Reading side-chain changes in a nanobody designed against ClpS

The target is ClpS, the adapter protein of the ATP-dependent Clp protease, from the Rhizobium/Agrobacterium group.

Target sequence: MSDNGIALKPKTKSKPKLDRPKLYKVILFNDDYTPREFVVMILKAVFRMSEEVGYRVMMTAHKLGSSVVVVCTKDIAETKVKEAMDYAKEAGFPLMLTAEPEE

Its site combines helical residues (E37, F38, M41, I42, A45, D86, Y87, K89, E90 and A91) with loop residues (P35, G92, F93 and P94). The binder is a 126-residue nanobody, numbered sequentially rather than by an antibody scheme.

Starting sequence: EVQLVESGGGLVQPGGSLRLSCAASGFTFSKYNMYWVRQAPGKGLEWVATILVRLGGTYYVDSVKGRFTISRDNAKKSLYLQMNSLRAEDTAVYYCARGRPPGEGGIGILAAIGYRGQGTLVTVSS

The predicted pose of the binder on its target:
Amino acid sequence: MSDNGIALKPKTKSKPKLDRPKLYKVILFNDDYTPREFVVMILKAVFRMSEEVGYRVMMTAHKLGSSVVVVCTKDIAETKVKEAMDYAKEAGFPLMLTAEPEE
Amino acid sequence: EVQLVESGGGLVQPGGSLRLSCAASGFTFSKYNMYWVRQAPGKGLEWVATILVRLGGTYYVDSVKGRFTISRDNAKKSLYLQMNSLRAEDTAVYYCARGRPPGEGGIGILAAIGYRGQGTLVTVSS
């Protein structure tokens, strides 16, 4: 079967370009109850931001309603969202993040 | 078996200071997030301050930020609230509260709290 003229699928010249995982945005949402300092602590501890960068991301969410935290692969985005929200839930804060496809 | 006993409340003039203490027993104190909550006459419970274990840090409701300081002493199994620049609006019964077991919790302070003490009354009046 494999080498006797049975139609093997022809090799196409137009292979898909580099196989990259689809990217996801992690989005932080503003709320009226989570302390600003806790938001910055989450951004530092979970997303490895400096305090300065974390403060800017938090303030963007405060001013505009939301902020993009990072763009990464789906598995990483979902893991970090869950970790951040689990910390907030343990503390009793209603912090909200999502992982959404880019575009 | 879990006990939280608050003390240090009393009558104080506006602008004054009080230090609340909470003696804890019946659990591994150092492993639990700790909270102060308060209840003003005729009102529901209000979150005041939190001290976290895993990430660390202290956090406050905006109305007390800069005036109140939460702290703990794990060796003495004690939680504290230093209250400065007191206002009439701070009049309430103050409760020491322990979080739910590590890894548990909920949305909102009441869902994150597993135990609460009996409270100590703070009255701020001229």
């Amino acid at each position: 079967m494999s080498d006797n003229g049975i139609a093997l699928k022809p090799k196409t010249k137009s292979k898909p370009k580099l196989d990259r995982p689809k990217l996801y945005k992690v989005i932080l949402f503003n709320d009226d109850y989570t302390p600003r300092e806790f938001v910055v602590m989450i951004l530092k501890a979970v997303f490895r931001m400096s305090e300065e960068v974390g403060y800017r991301v938090m303030m963007t969410a405060h001013k505009l309603g939301s902020s993009v935290v990072v763009v990464c692969t789906k598995d990483i985005a979902e893991t970090k969202v869950k970790e951040a929200m689990d910390y907030a839930k343990e503390a009793g804060f209603p912090l909200m993040l999502t992982a959404e496809p880019e575009e | 078996e879990v006990q939280l006993v608050e003390s240090g409340g009393g009558l104080v003039q506006p602008g004054g200071s009080l230090r609340l203490s909470c003696a804890a027993s019946g659990f591994t104190f150092s492993k639990y997030n700790m909270y102060w909550v308060r209840q003003a006459p005729g009102k529901g419970l209000e979150w005041v301050a939190t001290i976290l274990v895993r990430l660390g840090g202290t956090y406050y409701v905006d109305s007390v930020k800069g005036r109140f300081t939460i702290s703990r002493d794990n060796a003495k199994k004690s939680l504290y609230l230093q209250m400065n620049s007191l206002r009439a609006e701070d009049t309430a019964v103050y409760y020491c509260a322990r979080g739910r077991p590590p890894g548990e919790g909920g949305i909102g302070i009441l869902a994150a709290i597993g135990y609460r003490g009996q409270g100590t009354l703070v009255t701020v009046s001229s």

All structures and outcomes here come from computation, and none has been measured. Each candidate is made from the best design so far, called the parent, and compared with it. Substitutions are always in the binder.

The first candidate is L55->F in CDR2, where leucine rests against target F38, M41, I42 and Y87. If it is introduced, the predicted verdict for binding is a large impairment. The complex cannot be modelled reliably, so the new contacts are unknown. A rigid ring may fit this hydrophobic patch less well than a smaller, branched side chain.

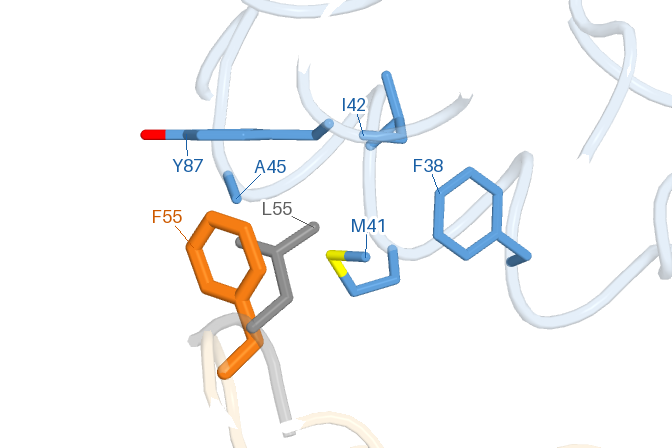
L55->F is shown with the old side chain gray, the new one orange, and target F38, M41, I42, A45 and Y87 blue. Dashes in these pictures mark polar contacts in a single prediction; only those that persist from model to model count as bonds in the text.

R54->Y replaces a CDR2 arginine that lies against target Y87 and forms a salt bridge with E90. If tested, it should come out far behind the parent. No dependable binding arrangement emerges, but tyrosine has no positive charge to pair with the glutamate, which is a plausible cause.

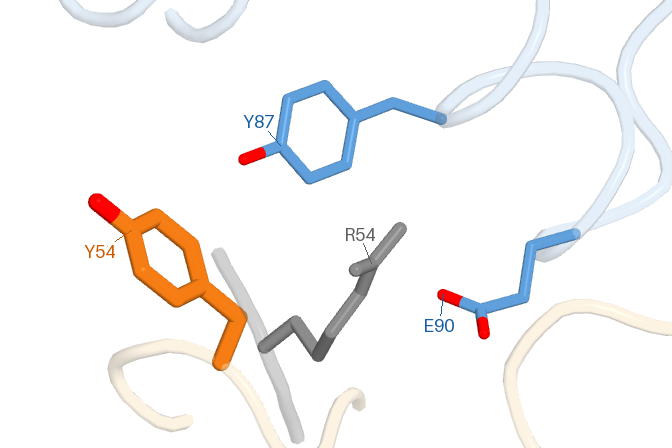
R54->Y is laid onto the parent's pose beside target Y87 and E90.

Y35->W/G105->H alters CDR1 and CDR3. Y35 hydrogen-bonds to the backbone of target E90 and A91, while G105 only grazes K89 and E90. Following these substitutions, predicted binding is reduced. W35 leans on target A91 and H105 on K89 and E90, and binder N33 gains a hydrogen bond to the E90 backbone. However, the tyrosine's bonds disappear, as do those from binder G103, G106 and G108 to target E90, K89 and G92. The added packing probably cannot repay that loss, though either substitution could be responsible.

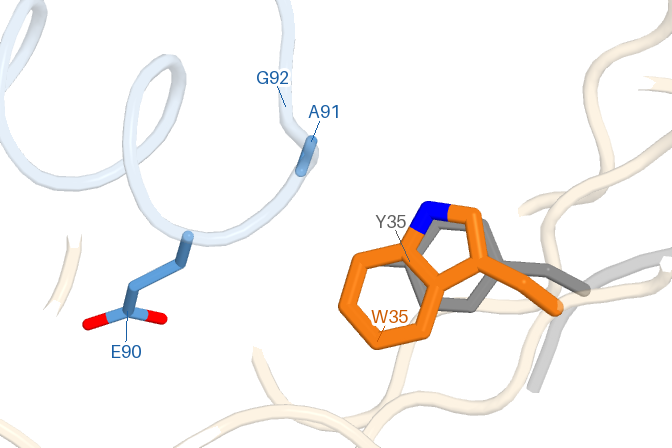
Y35->W is shown with target E90, A91 and G92.

T50->V/Y59->V places two valines in CDR2. T50 has only marginal contact with target F93, and Y59 lies over P35, E37 and F38. Versus the parent, this candidate is predicted to bind far better, and both substitutions are carried forward. V50 makes no lasting target contact, while V59 keeps the tyrosine's partners and adds M41. Binder L52 loses its packing on target A91, and binder I109 its packing on G92. A compact side chain at 59 may let the surfaces settle together, or V50 may help from within the nanobody; the pair does not separate these explanations.

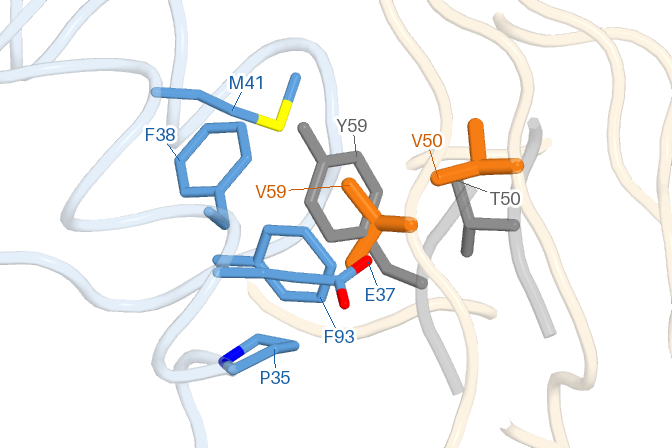
T50->V/Y59->V is shown with target P35, E37, F38, M41 and F93.

R54->Y is now made in the new parent, whose arginine still meets target Y87 and pairs with E90. With this substitution, the computed verdict is a severe impairment. Again the binder cannot be placed with confidence, suggesting that the valines do not make the salt bridge dispensable.

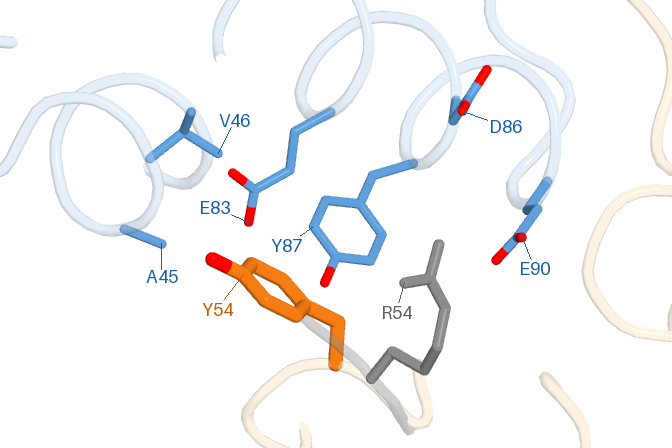
R54->Y is shown with target residues including D86, Y87 and E90.

A112->Y enlarges a CDR3 alanine that brushes target E90, A91 and G92. This candidate is expected to finish behind the parent. Y112 finds no stable partner, and binder G108 loses its backbone bond to target G92, although binder N33 gains a bond to E90 and L52 regains A91. The ring probably disturbs how the loop lies against the target.

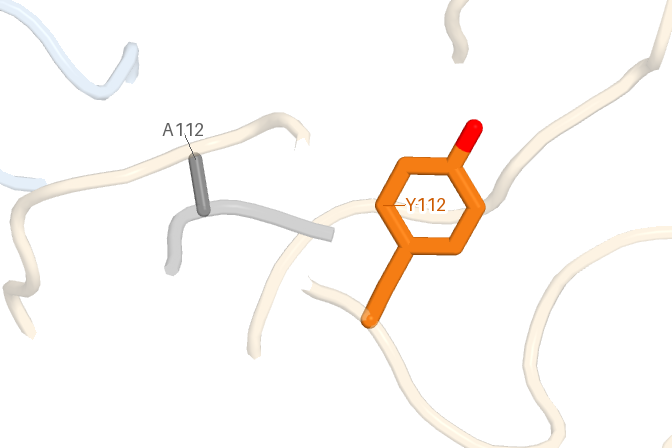
A112->Y is shown with the parent laid onto the new pose and no target residue close enough to draw.

G106->Y/I109->Y puts two tyrosines into CDR3. G106 shares a backbone hydrogen bond with target K89, whereas I109 has no persistent contact in this parent. After the change, modelled binding is weaker. Y106 loses the K89 bond, while Y109 bonds backbone to backbone with target G92; binder N33 and L52 also pick up E90 and A91, respectively. Bulk at 106 may pull that part of the loop away, but its effect is not isolated.

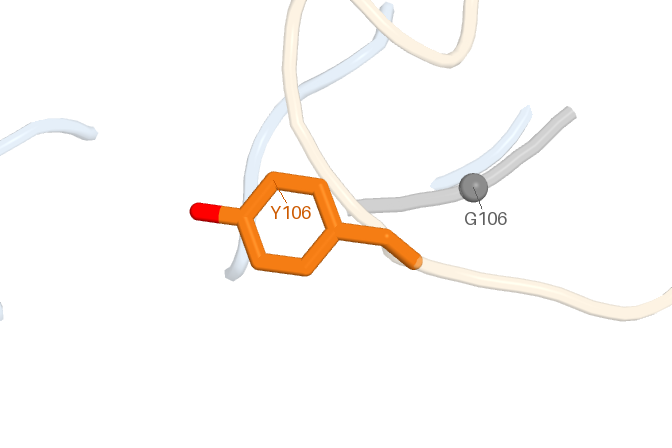
G106->Y is shown with the parent laid onto the new pose and no target residue within drawing range.

L55->F/V59->Y changes the leucine on target F38, M41, I42 and Y87 and the valine on P35, E37, F38 and M41. Relative to the parent, it is predicted to bind far worse. F55 touches target M41, A45 and Y87 but leaves F38 and I42, and Y59 gives up M41. New contacts from binder N33, L52 and I109 do not compensate. Both rings seem to fit the helix less closely than the aliphatic side chains they replace.

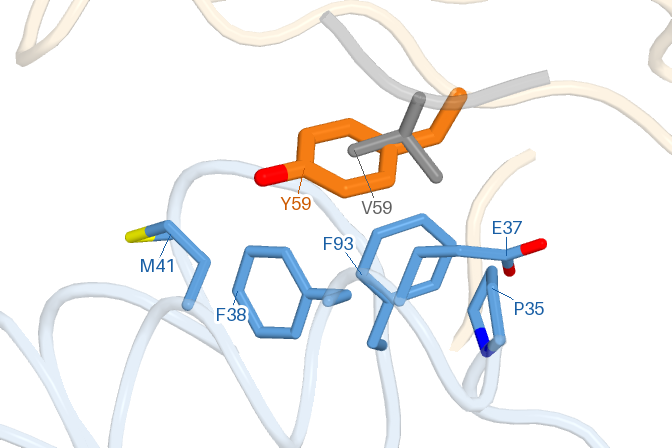
V59->Y is shown with target P35, E37, F38, M41 and F93.

L52->Y replaces a CDR2 leucine that sits against target F38. If it is introduced, a large impairment is predicted. Y52 reaches target F38, M41 and A91, yet binder Y35 loses its hydrogen bond to the E90 backbone. The larger side chain may wedge its surroundings apart, so touching more residues need not mean fitting better.

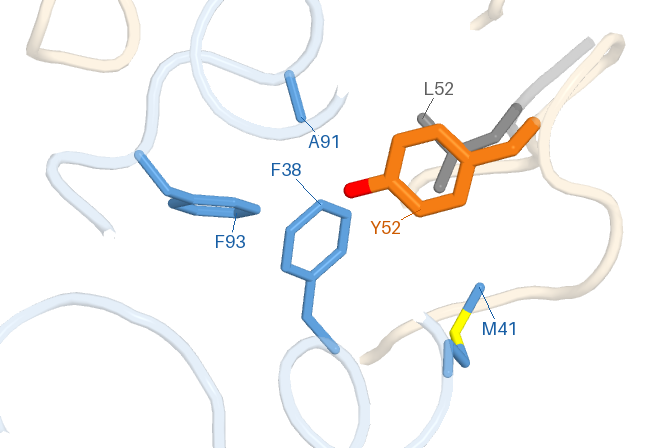
L52->Y is shown with target F38, M41, A91 and F93.

L55->Y returns to the leucine nestled among target F38, M41, I42 and Y87. If tested, it should trail the parent by a wide margin. Y55 keeps Y87, meets A45 and V46, and hydrogen-bonds to E83, but abandons F38, M41 and I42. As with phenylalanine, the ring appears unable to take leucine's seat, and a new polar bond is probably poor payment for lost hydrophobic burial.

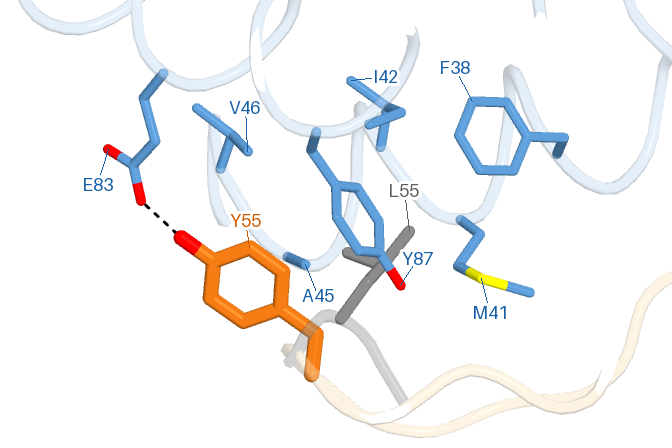
L55->Y is shown with target F38, M41, I42, A45, V46, E83 and Y87.

L52->P/G106->F replaces the leucine touching target F38 and the glycine bonded to the K89 backbone. Following these substitutions, computed binding falls sharply. There is no trustworthy model of the contacts to explain why. Proline might distort CDR2, since it restricts the backbone and lacks an amide hydrogen, and phenylalanine might crowd CDR3.

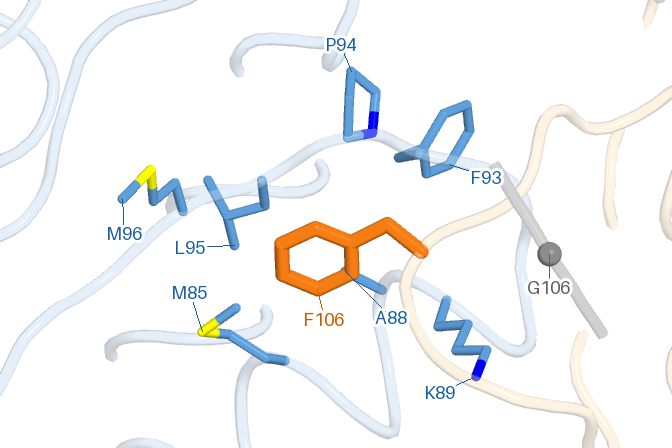
G106->F is laid onto the parent's pose near target residues including A88, K89, F93 and P94.

G106->A adds a methyl group to the same glycine, whose backbone pairs with target K89. Versus the parent, it is predicted to bind better, and it becomes the new parent. A106 retains the K89 bond, while binder I109 gains a backbone bond to target G92, L52 regains A91, and framework K65 packs against E37. Alanine is less flexible than glycine, so it may steady the loop without the bulk of a ring.

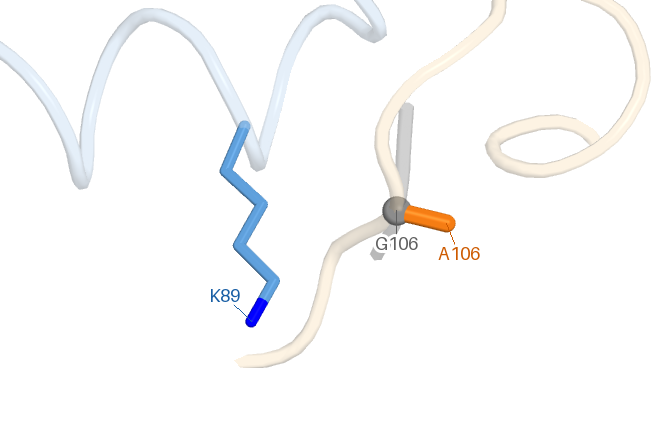
G106->A is shown with target K89.

G57->P/V59->Y changes a CDR2 glycine that skims target M41 and the valine covering P35, E37, F38 and M41. With both in place, the predicted verdict is a major impairment. P57 has no consistent target contact, Y59 loses M41, and binder K65 no longer packs against E37, though N33 gains a bond to target E90. Tyrosine at 59 again misses M41, but backbone strain from proline could also explain the result.

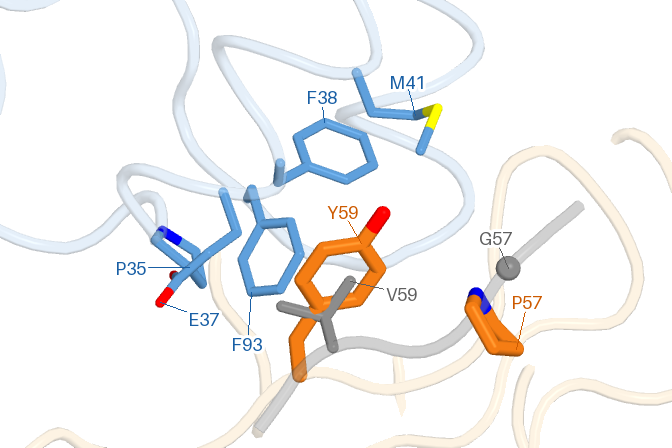
G57->P/V59->Y is shown with target P35, E37, F38, M41 and F93.

R54->Y/P102->N replaces the arginine engaging target Y87 and E90, along with a CDR3 proline at the fringe of E90. The candidate is expected to land far behind the parent. Its position on the target is uncertain. Losing the arginine's charge could be enough, given the earlier single substitutions, so little can be concluded about N102.

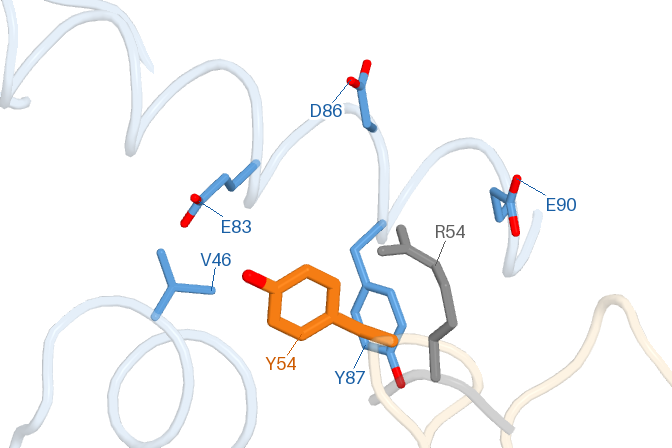
R54->Y is shown with target V46, E83, D86, Y87 and E90.

I109->E puts a charge where isoleucine now lies against target G92 and F93 and bonds to the G92 backbone. Following this substitution, predicted binding is greatly reduced. E109 holds no steady contact, and neighboring G108 also loses its bond to target G92. Glutamate is costly to strip of water and probably turns away from this nonpolar spot, taking the adjacent backbone with it.

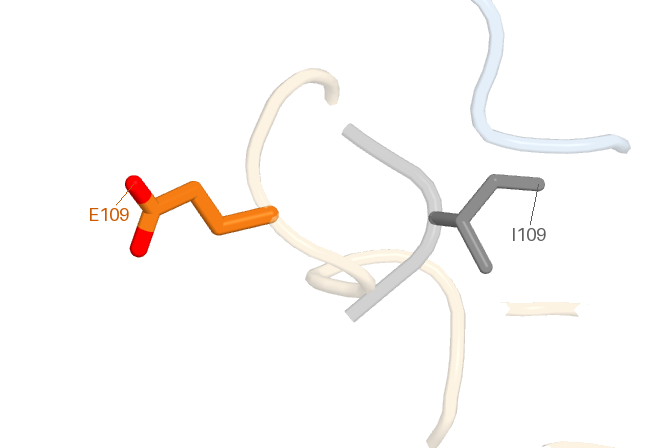
I109->E is shown with the parent laid onto the new pose and no target residue near enough to draw.

N33->K lengthens a CDR1 residue that lightly touches target E90 and A91. Compared with the parent, it is modelled to bind much worse. K33 lies along E90 and hydrogen-bonds to its backbone without forming a salt bridge. Binder V59 gains target F93, but I109 loses its bond to G92. The contacts only partly explain so large a drop; the lysine's charge may be confined without a partner.

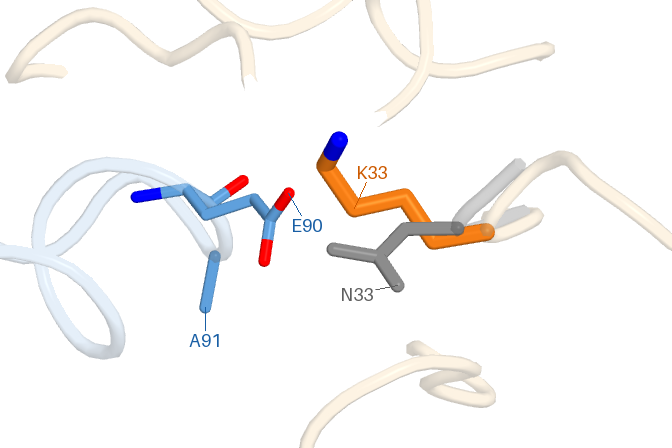
N33->K is shown with target E90 and A91.

A112->L enlarges the alanine that now just reaches target K89, E90, A91 and G92. If it is introduced, the expected verdict is impairment. L112 rests on target G92, and binder N33 gains a bond to the E90 backbone. These gains do not explain the decline, although the leucine and tyrosine results together suggest limited room here.

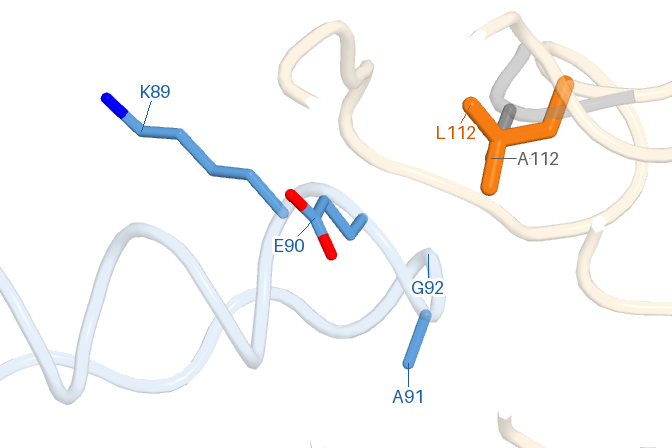
A112->L is shown with target K89, E90, A91 and G92.

L55->N/I109->F replaces the leucine on target F38, M41, I42 and Y87 and the isoleucine on G92 and F93. If tested, it should come out far behind the parent. No reliable complex is obtained. A polar amide probably suits the hydrophobic patch poorly, but F109 may share the blame.

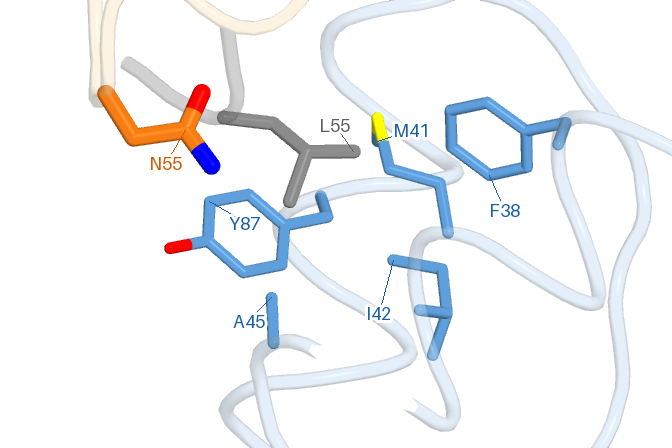
L55->N is shown with target F38, M41, I42, A45 and Y87.

The best design overall carries T50->V/Y59->V/G106->A. It is predicted to bind far better than the starting nanobody, and its interface is modelled with confidence.

Final sequence: EVQLVESGGGLVQPGGSLRLSCAASGFTFSKYNMYWVRQAPGKGLEWVAVILVRLGGTVYVDSVKGRFTISRDNAKKSLYLQMNSLRAEDTAVYYCARGRPPGEGAIGILAAIGYRGQGTLVTVSS

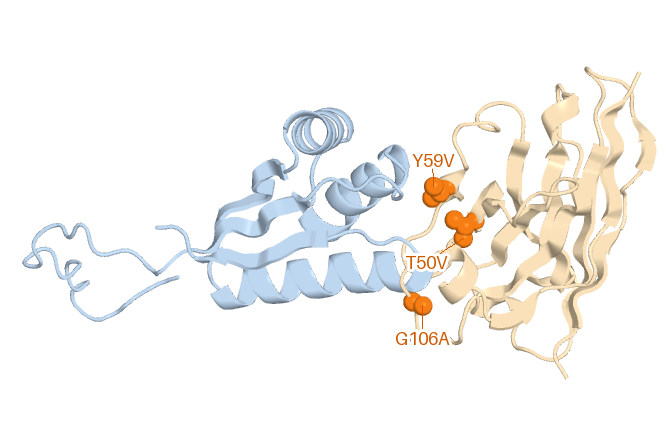
The final complex is shown with the target pale blue, the binder pale orange, and side chains that differ from the start as orange spheres.

Against this target, the predictions favor compact aliphatic side chains in CDR2: L52 on target F38 and A91, L55 among F38, M41, I42 and Y87, and V59, introduced together with V50, over P35, E37, F38 and M41. Framework W47 covers target P35 and F93, though it is never varied. Around this hydrophobic center, the best model pairs positive side chains with target glutamates, R54 with E90 and the likewise unvaried K65 with E37.

Along target K89 to G92, the predictions favor preserving hydrogen bonds, made by the binder's Y35 side chain and the backbones of G103, A106, G108 and I109. They prefer alanine at 106, a small residue at 112 and nonpolar isoleucine at 109, with I107 resting on target P94. They disfavor aromatic rings at 52 and 55, tyrosine in place of R54, lysine at 33, glutamate at 109 and extra bulk at 112, even where the new side chain adds contacts.